# Reshaping a minibinder against ribosomal RNA large subunit methyltransferase H

The target is ribosomal RNA large subunit methyltransferase H from Entomoplasmatales.

Target sequence: MNINIICFGKIDSKNALHLAKDYQDKIVHYTKLNIVELQEEINSDLKSAMVKNEKKITDKLANFKNSTIILADINGAQITSEQLAKMIENNKDFQGGNLTFVIGPSDGFSPEFKNKYQNKISFGQITLPHQLFRIILLEQIFRSFKIINNEKYHK

Starting binder sequence: QEEESEDDEEAAEEILEEAKERMEETGNPEEAIQAFMHYLDKAEREIKNPESRKEAQERLFELIVEILQRFLQRQ

Modelled complex:
Amino acid sequence: MNINIICFGKIDSKNALHLAKDYQDKIVHYTKLNIVELQEEINSDLKSAMVKNEKKITDKLANFKNSTIILADINGAQITSEQLAKMIENNKDFQGGNLTFVIGPSDGFSPEFKNKYQNKISFGQITLPHQLFRIILLEQIFRSFKIINNEKYHK
Amino acid sequence: QEEESEDDEEAAEEILEEAKERMEETGNPEEAIQAFMHYLDKAEREIKNPESRKEAQERLFELIVEILQRFLQRQ
Repeated sequence: MNINIICFGKIDSKNALHLAKDYQDKIVHYTKLNIVELQEEINSDLKSAMVKNEKKITDKLANFKNSTIILADINGAQITSEQLAKMIENNKDFQGGNLTFVIGPSDGFSPEFKNKYQNKISFGQITLPHQLFRIILLEQIFRSFKIINNEKYHK
Repeated sequence: QEEESEDDEEAAEEILEEAKERMEETGNPEEAIQAFMHYLDKAEREIKNPESRKEAQERLFELIVEILQRFLQRQ
């Protein structure tokens, strides 16, 4: 199985970077994991910045042929850990085992961009620091594999 | 102005103490993250000085990172 994560920026806290690495090291026992950190375009012209950031995502997605794309968006469907585990398992067993999560830039996704992708998820309605969002996604992916394999994890 | 700053320091310390206690009481990372988000929002509402508020929220971030590390190490 192959899981890709496309996100913007770097984790700059040493403790947070170590935590993210620890989750990544746990996840790679279950799947190949690829994390792509894009440099975010920040511009006083908001529409121009959104277009450029979305192009960076689209250009990178061209490298992930036959991947199921899931946008991580505050307006996406709020899902449980069990629902995410089922999405991952279904992709592994019936959809070719290639899954790409896209964490949006600071200004989020344009309506035009969101209309291109049918799968959108949310872990809550509060805007999170992007470093923490990535860590939460990693924790949820790890938890999903624990659920899929009926392994103990803190519940 | 000094009285307001002293009130903000008290609010920040109370928030951090409650957040640590609540996050440590949880049995799982998802509940700890929910507690973190609650106290992040509480700091936004209750700490008036922007620099003190930012500092408290940064301390909350370091706290949730530490708590999540403990959960992972128990695996």

Every structure and every shift in binding described here comes from computation, and none has been checked by measurement.

## Helix 2 and the end of helix 3

Round 1 changes binder Ile33 to Trp, and the prediction would seem to leave affinity lower. Ile33, in helix 2, rests against target Ile136, whereas the Trp variant has no reliably modelled binding position. The bulky indole may not fit a space that suits a compact aliphatic side chain. The starting binder remains the parent sequence, which is replaced only when a change improves on it.

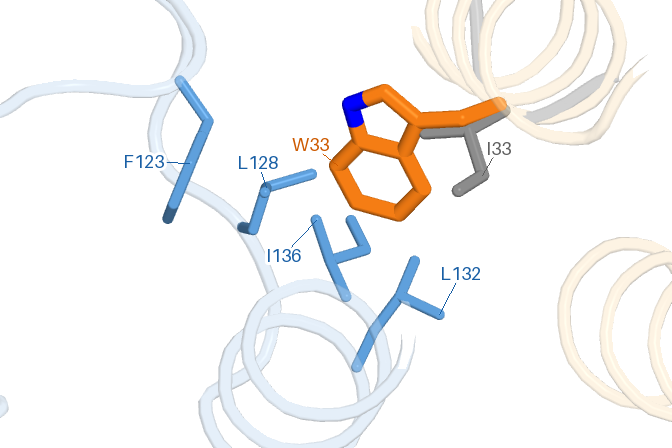
Ile33 to Trp, overlaid on the parent's pose, with the old side chain gray, the new one orange, and target Phe123, Leu128, Leu132 and Ile136 blue. Dashes in these pictures mark polar contacts in a single prediction; the discussion ignores those that don't recur across predictions.

Round 2 takes binder Leu72 to Ala, probably a neutral change for predicted binding. From helix 3, Leu72 reaches target Asp22, Tyr23 and Lys26, while Ala touches only Tyr23. Hydrogen bonds from binder Glu30 to target Ser81 and from binder Gln75 to target His154 also disappear. These contacts appear dispensable here, but with nothing gained, Leu72 stays.

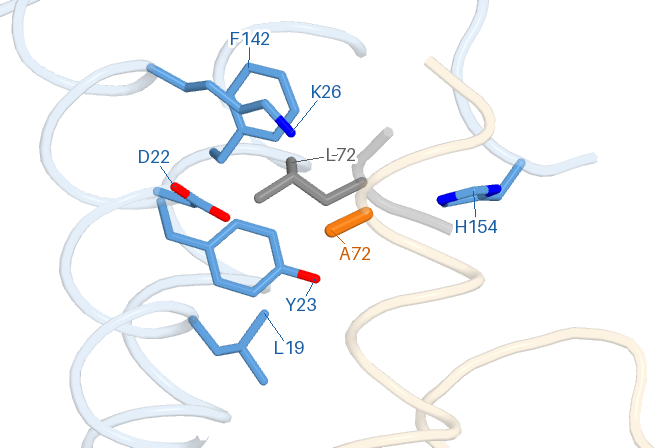
Leu72 to Ala, beside target Asp22, Tyr23 and Lys26.

Under round 3's change, binder Phe36 to Tyr, predicted binding is better. Either ring lies against target Leu132 from helix 2, and the added hydroxyl finds no evident partner. Binder Gln69 even loses its hydrogen bond to the backbone of target Asn15, so the contacts do not explain the gain. Tyr36 enters the parent sequence.

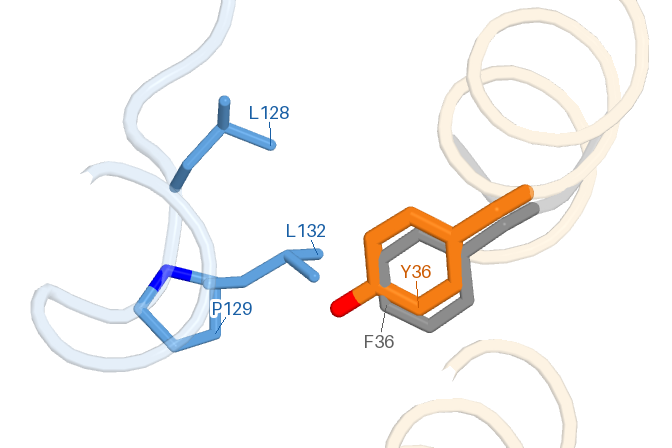
Phe36 to Tyr, beside target Leu128, Pro129 and Leu132.

If binder Ile33 goes to Met, as in round 4, the computed verdict is impaired binding. The parent's contact with target Ile136 gives way to an uncertain arrangement of the complex. Met is hydrophobic but unbranched and flexible, which suggests that shape matters here as well as greasiness. Ile33 stays.

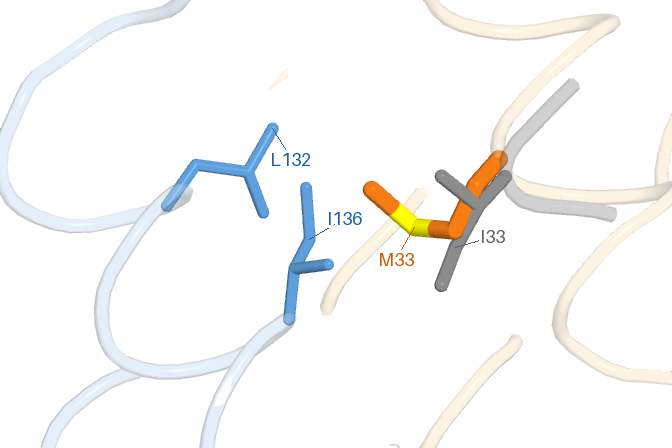
Ile33 to Met, with target Leu132 and Ile136.

In round 5, it would seem that binder Tyr36 to Trp lowers predicted affinity. Tyr leans on target Leu132, but the Trp variant cannot be placed with confidence. The fused rings may be too broad for this spot, and the parent keeps Tyr36.

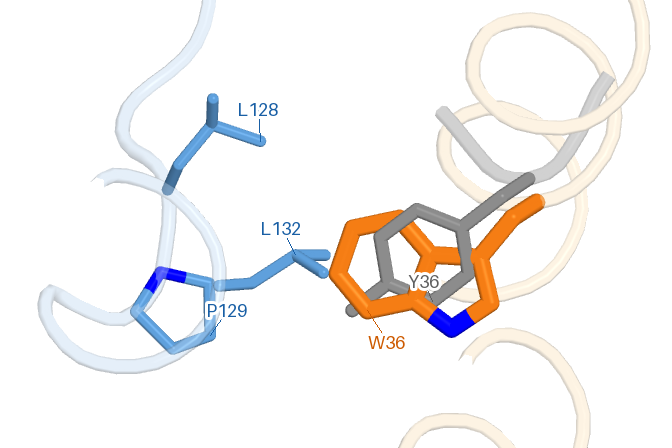
Tyr36 to Trp, near target Leu128, Pro129 and Leu132.

## Packing along helices 2 and 3

Round 6, binder Leu68 to Glu, is predicted to give a worse binder. Leu68 extends from helix 3 to meet target Leu19, and with Glu no dependable complex emerges. A plausible cost is stripping water from a carboxylate to set it against a nonpolar side chain. Leu68 is retained.

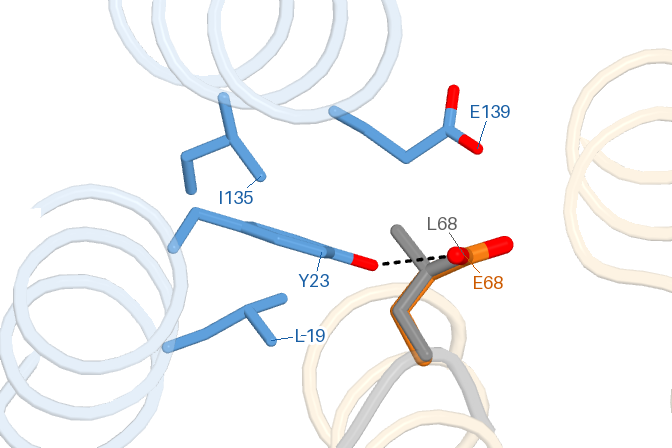
Leu68 to Glu, among target Leu19, Tyr23, Ile135 and Glu139.

With binder Phe71 changed to Tyr in round 7, modelled binding is essentially unaffected. Phe71, late in helix 3, touches target His154, while Tyr makes no lasting contact with the target. Elsewhere, binder Glu30 gains a salt bridge to target Arg143. The loss and gain may cancel, or both may matter little. Phe71 stays.

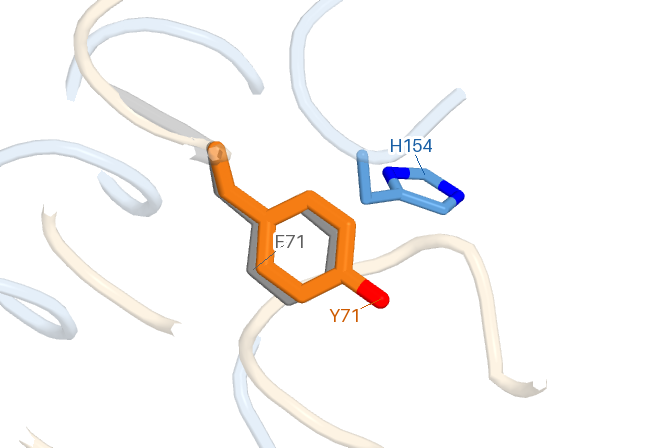
Phe71 to Tyr, next to target His154.

When round 8 introduces binder Tyr36 to Gln, the prediction is weaker binding. A neutral amide replaces the ring that lay against target Leu132, and the binder's placement becomes doubtful. That leaves no trustworthy contacts from which to read a cause, and the change is dropped.

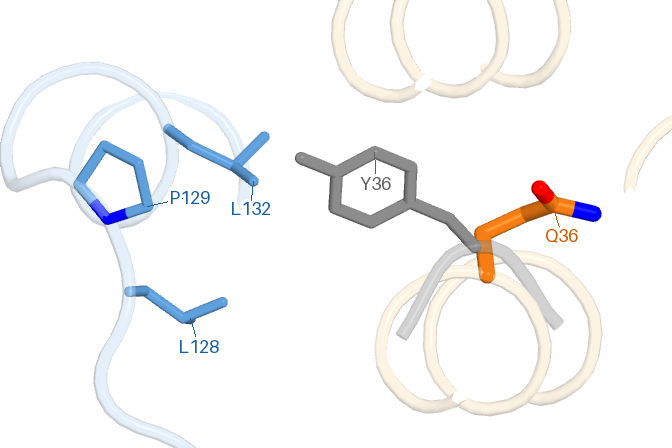
Tyr36 to Gln, with target Leu128, Pro129 and Leu132.

Round 9 changes binder Leu68 to Ile, which appears to leave predicted affinity far lower. Where Leu meets target Leu19, its isomer yields no convincing bound structure. Ile branches closer to the backbone, so it may crowd the helix or fail to reach the same surface. Even a conservative change can be costly, and Leu68 remains.

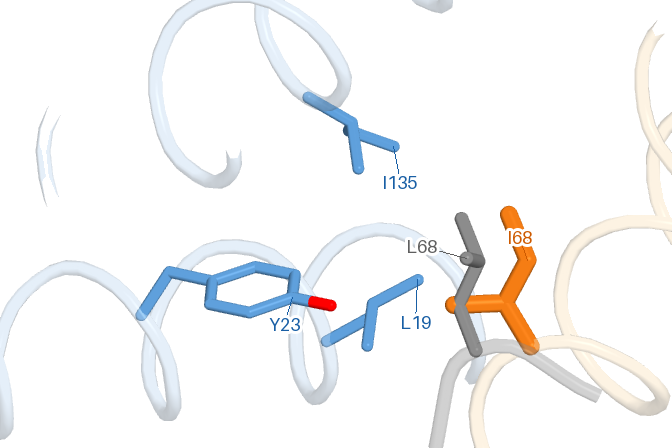
Leu68 to Ile, near target Leu19, Tyr23 and Ile135.

Round 10 takes binder Ile33 to His, probably a worse binder according to the computation. Ile's contact with target Ile136 is again replaced by an unsettled complex. A flat, polar imidazole is presumably a poor match for that aliphatic partner. Together, Trp, Met and His point to a need for both the shape and the hydrophobicity of Ile, which is kept.

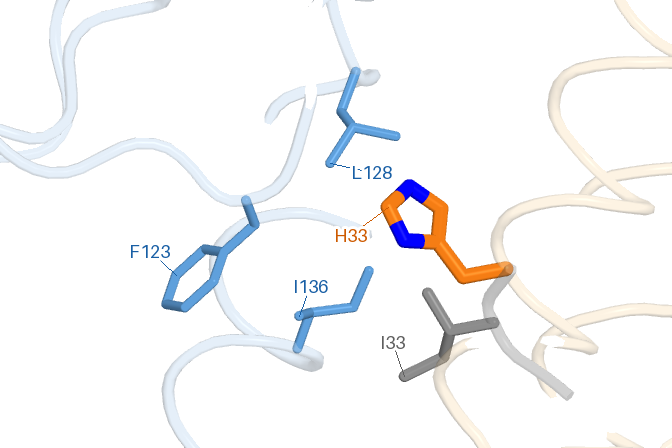
Ile33 to His, among target Phe123, Leu128 and Ile136.

## The start of helix 2

Under binder Glu30 to Asp, in round 11, binding is predicted to be better. Glu30 hydrogen bonds to target Ser81. The shorter Asp instead forms a salt bridge with target Arg143, although it also sits near the negative charge of target Glu139. Binder Glu62 gains a hydrogen bond to target Asn15. The new attractions plausibly outweigh the repulsion, and Asp30 joins Tyr36 in the parent sequence.

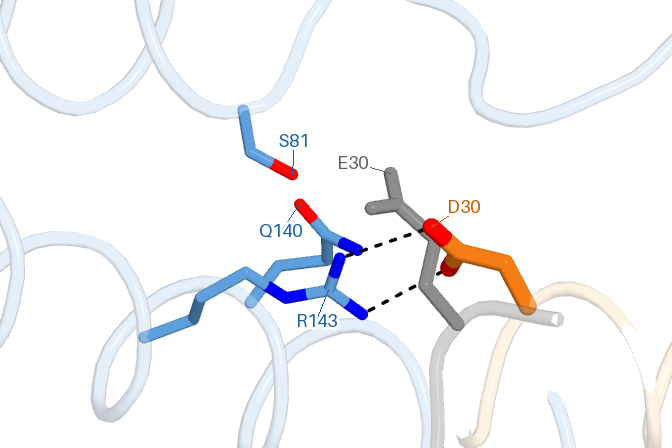
Glu30 to Asp, with target Ser81, Gln140 and Arg143.

## Around target Leu19, Tyr23 and Leu132

If binder Leu68 becomes Trp, as in round 12, the expected result is greatly impaired binding. Trp keeps Leu's contact with target Leu19, adds Tyr23, Leu132, Ile135, Ile136 and Glu139, and hydrogen bonds to Tyr23. However, binder Val65 parts from target Leu19, binder Glu62 loses its bond to target Asn15, and binder Gln69 trades a hydrogen bond with target Asp22 for one with the Asn15 backbone. The large ring may win its contacts by displacing its neighbours. Leu68 stays.

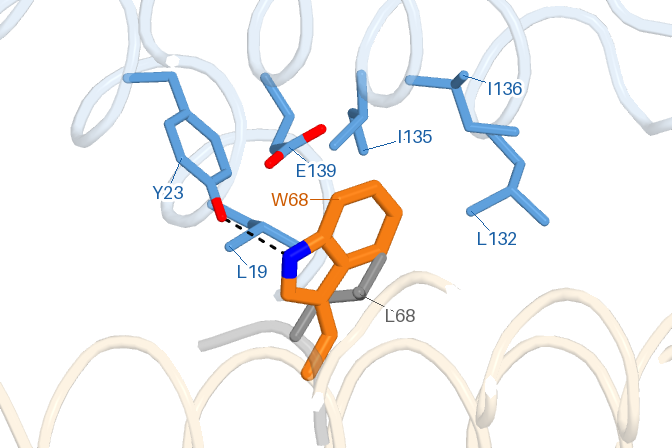
Leu68 to Trp, among target Leu19, Tyr23, Leu132, Ile135, Ile136 and Glu139.

In round 13, binder Leu72 to Lys would seem to leave computed affinity much lower. In this parent, Leu72 touches target Asp22, Tyr23, Lys26 and Phe142. Lys lies against target Leu19 and Asp22 and forms a salt bridge with the latter, but approaches the positive charge of target Lys26. The hydrogen bonds of binder Glu62 and Gln69 shift as in round 12. Since Ala was tolerated, an awkwardly placed charge is a likelier cause than lost packing alone. The parent keeps Leu72.

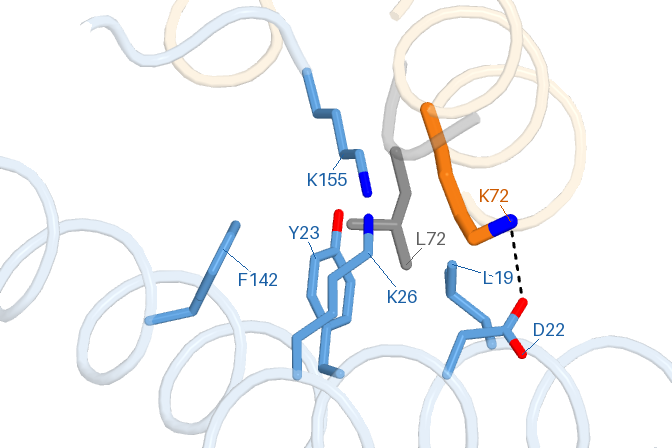
Leu72 to Lys, near target Leu19, Asp22, Tyr23, Lys26 and Phe142.

Round 14, binder Tyr36 to Glu, is predicted to give a better binder. Glu still touches target Leu132, presumably through its methylene groups. Binder Asp30 gains hydrogen bonds to target Ser81 and Gln140, and binder Pro29 reaches target Tyr153. Meanwhile, binder Glu62 loses its bond to target Asn15 and binder Ile64 leaves target Leu132.

Helix 2 may be settling more favorably. Because the similarly sized Gln fared worse, the charge may contribute, though no direct partner for it appears. Glu36 replaces Tyr in the parent sequence.

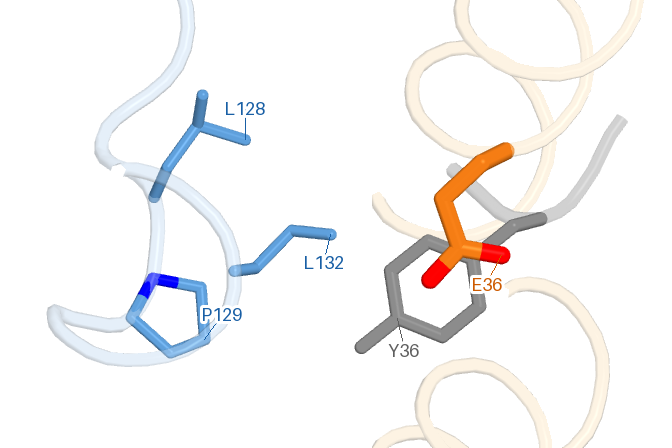
Tyr36 to Glu, beside target Leu128, Pro129 and Leu132.

Under binder Leu68 to Trp, applied to this new parent in round 15, modelled binding is worse. Trp again spreads beyond target Leu19 to Tyr23, Ile135, Ile136 and Glu139, with a hydrogen bond to Tyr23. Binder Gln69 bonds to the backbone of target Asn15 and binder Leu72 reaches target Leu19, but the contacts just gained by binder Pro29 and Asp30 vanish. In both backgrounds, bulk here seems to disturb the fit elsewhere, so Leu68 stays.

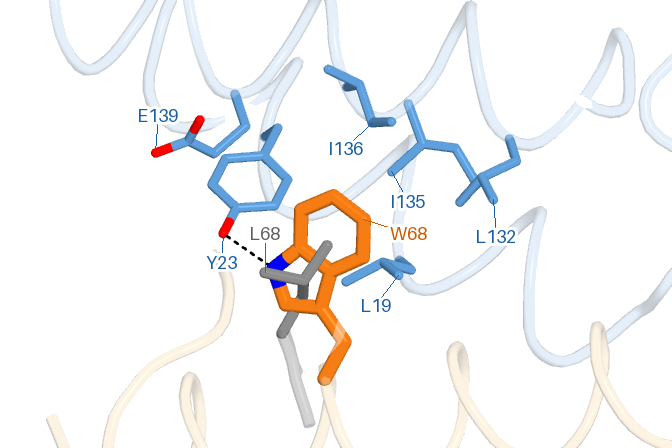
Leu68 to Trp, with target Leu19, Tyr23, Ile135, Ile136 and Glu139.

## Near target Ala16 and the target's C-terminal loop

When round 16 changes binder Val65 to Ile, the computed verdict is no appreciable change in binding. Val65, in helix 3, contacts target Asn15, Ala16 and Leu19. Ile keeps these and extends to target Ile135. There appears to be room for the extra carbon but little reward, and Val65 is kept.

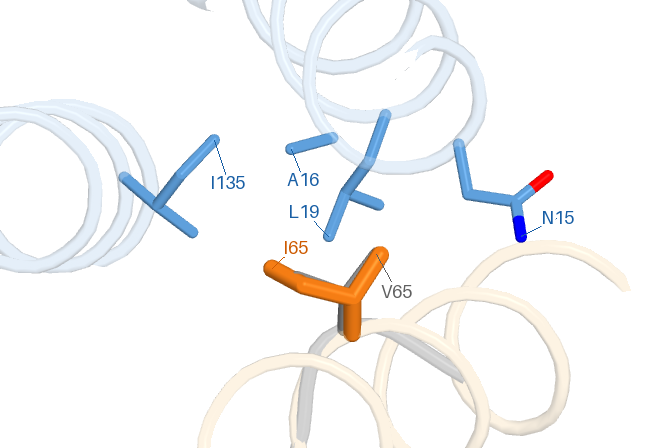
Val65 to Ile, among target Asn15, Ala16, Leu19 and Ile135.

In round 17, it would seem that binder Pro29 to Ile raises predicted affinity. At the start of helix 2, Pro touches target Glu139, Tyr153 and His154, and Ile exchanges His154 for Lys155. Binder Phe71 also meets target Lys155, while binder Gln75 gains contact with target Phe142 and a hydrogen bond to the His154 backbone.

Binder Asp30 gives up its bonds to target Ser81 and Gln140 but escapes the like charge of target Glu139. A closer fit against the target's tail, with less repulsion, may account for the gain. Ile29 is carried forward.

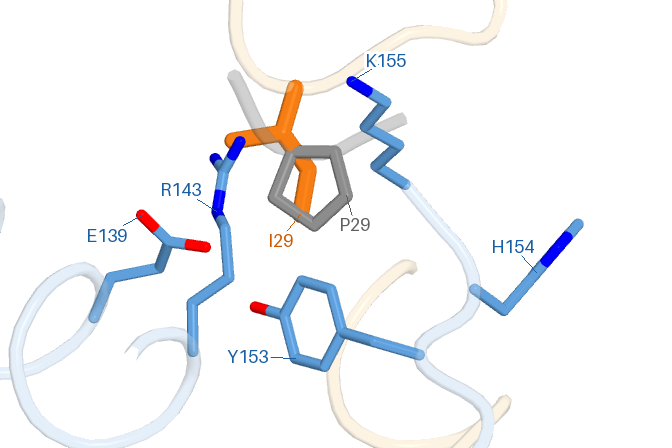
Pro29 to Ile, beside target Glu139, Tyr153, His154 and Lys155.

Round 18 takes binder Phe61 to Asn, probably a worse binder by prediction. From helix 3, the Phe ring spans target Ala16, Gln131 and Leu132, whereas the small, polar Asn only grazes target Pro129 and Leu132. Binder Ile64 regains target Leu132, but binder Glu62 loses its hydrogen bond to target Ser13 and binder Leu72 leaves target Phe142. The missing nonpolar surface is a likely cause, and Phe61 stays.

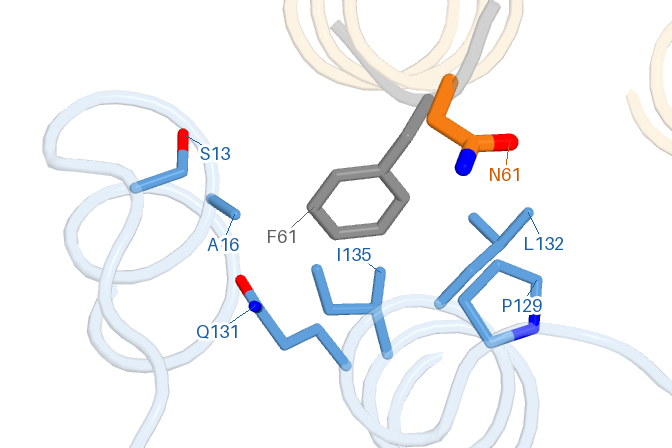
Phe61 to Asn, near target Ala16, Pro129, Gln131 and Leu132.

## The whole interface

The best design is the one made in round 17, combining Pro29 to Ile, Glu30 to Asp and Phe36 to Glu. It is predicted to bind far better than the starting binder, and its interface is modelled with confidence.

Final binder sequence: QEEESEDDEEAAEEILEEAKERMEETGNIDEAIQAEMHYLDKAEREIKNPESRKEAQERLFELIVEILQRFLQRQ

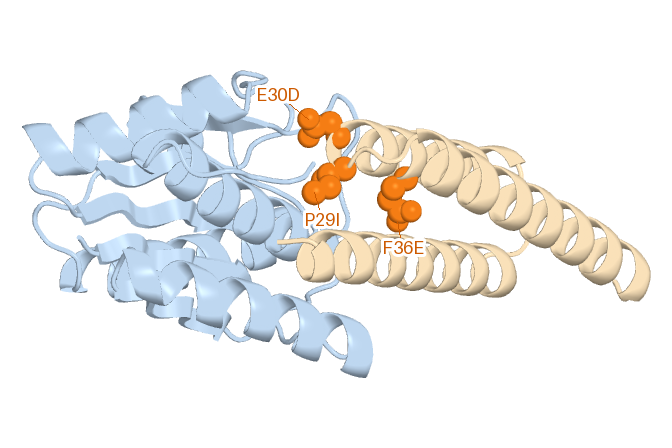
The final complex, with the target pale blue, the binder pale orange, and side chains that differ from the start as orange spheres.

The predictions favor a closely fitted hydrophobic centre: binder Ile33 against target Ile136, binder Leu68 against target Leu19, and binder Phe61 across target Ala16, Gln131 and Leu132. Binder Met37 also lies against target Phe123, Gly124, Ile126 and Leu128, though its importance is untested.

The predicted gains all come from changes in helix 2. They favor Ile at binder position 29 against the target's tail, a short acid at 30 facing target Arg143, and Glu at 36 beside target Leu132. Tyr at 36 also improves on Phe, while Gln and Trp fall short of Tyr, so no simple size rule applies there. Binder positions 65, 71 and 72 accept Ile, Tyr and Ala respectively, without benefit.

The predictions argue against Trp, Met or His at binder position 33, against Glu, Ile or Trp at 68, against Asn at 61 and against Lys at 72. They also caution against choosing a side chain for its own new contacts without checking what it costs the rest of the interface.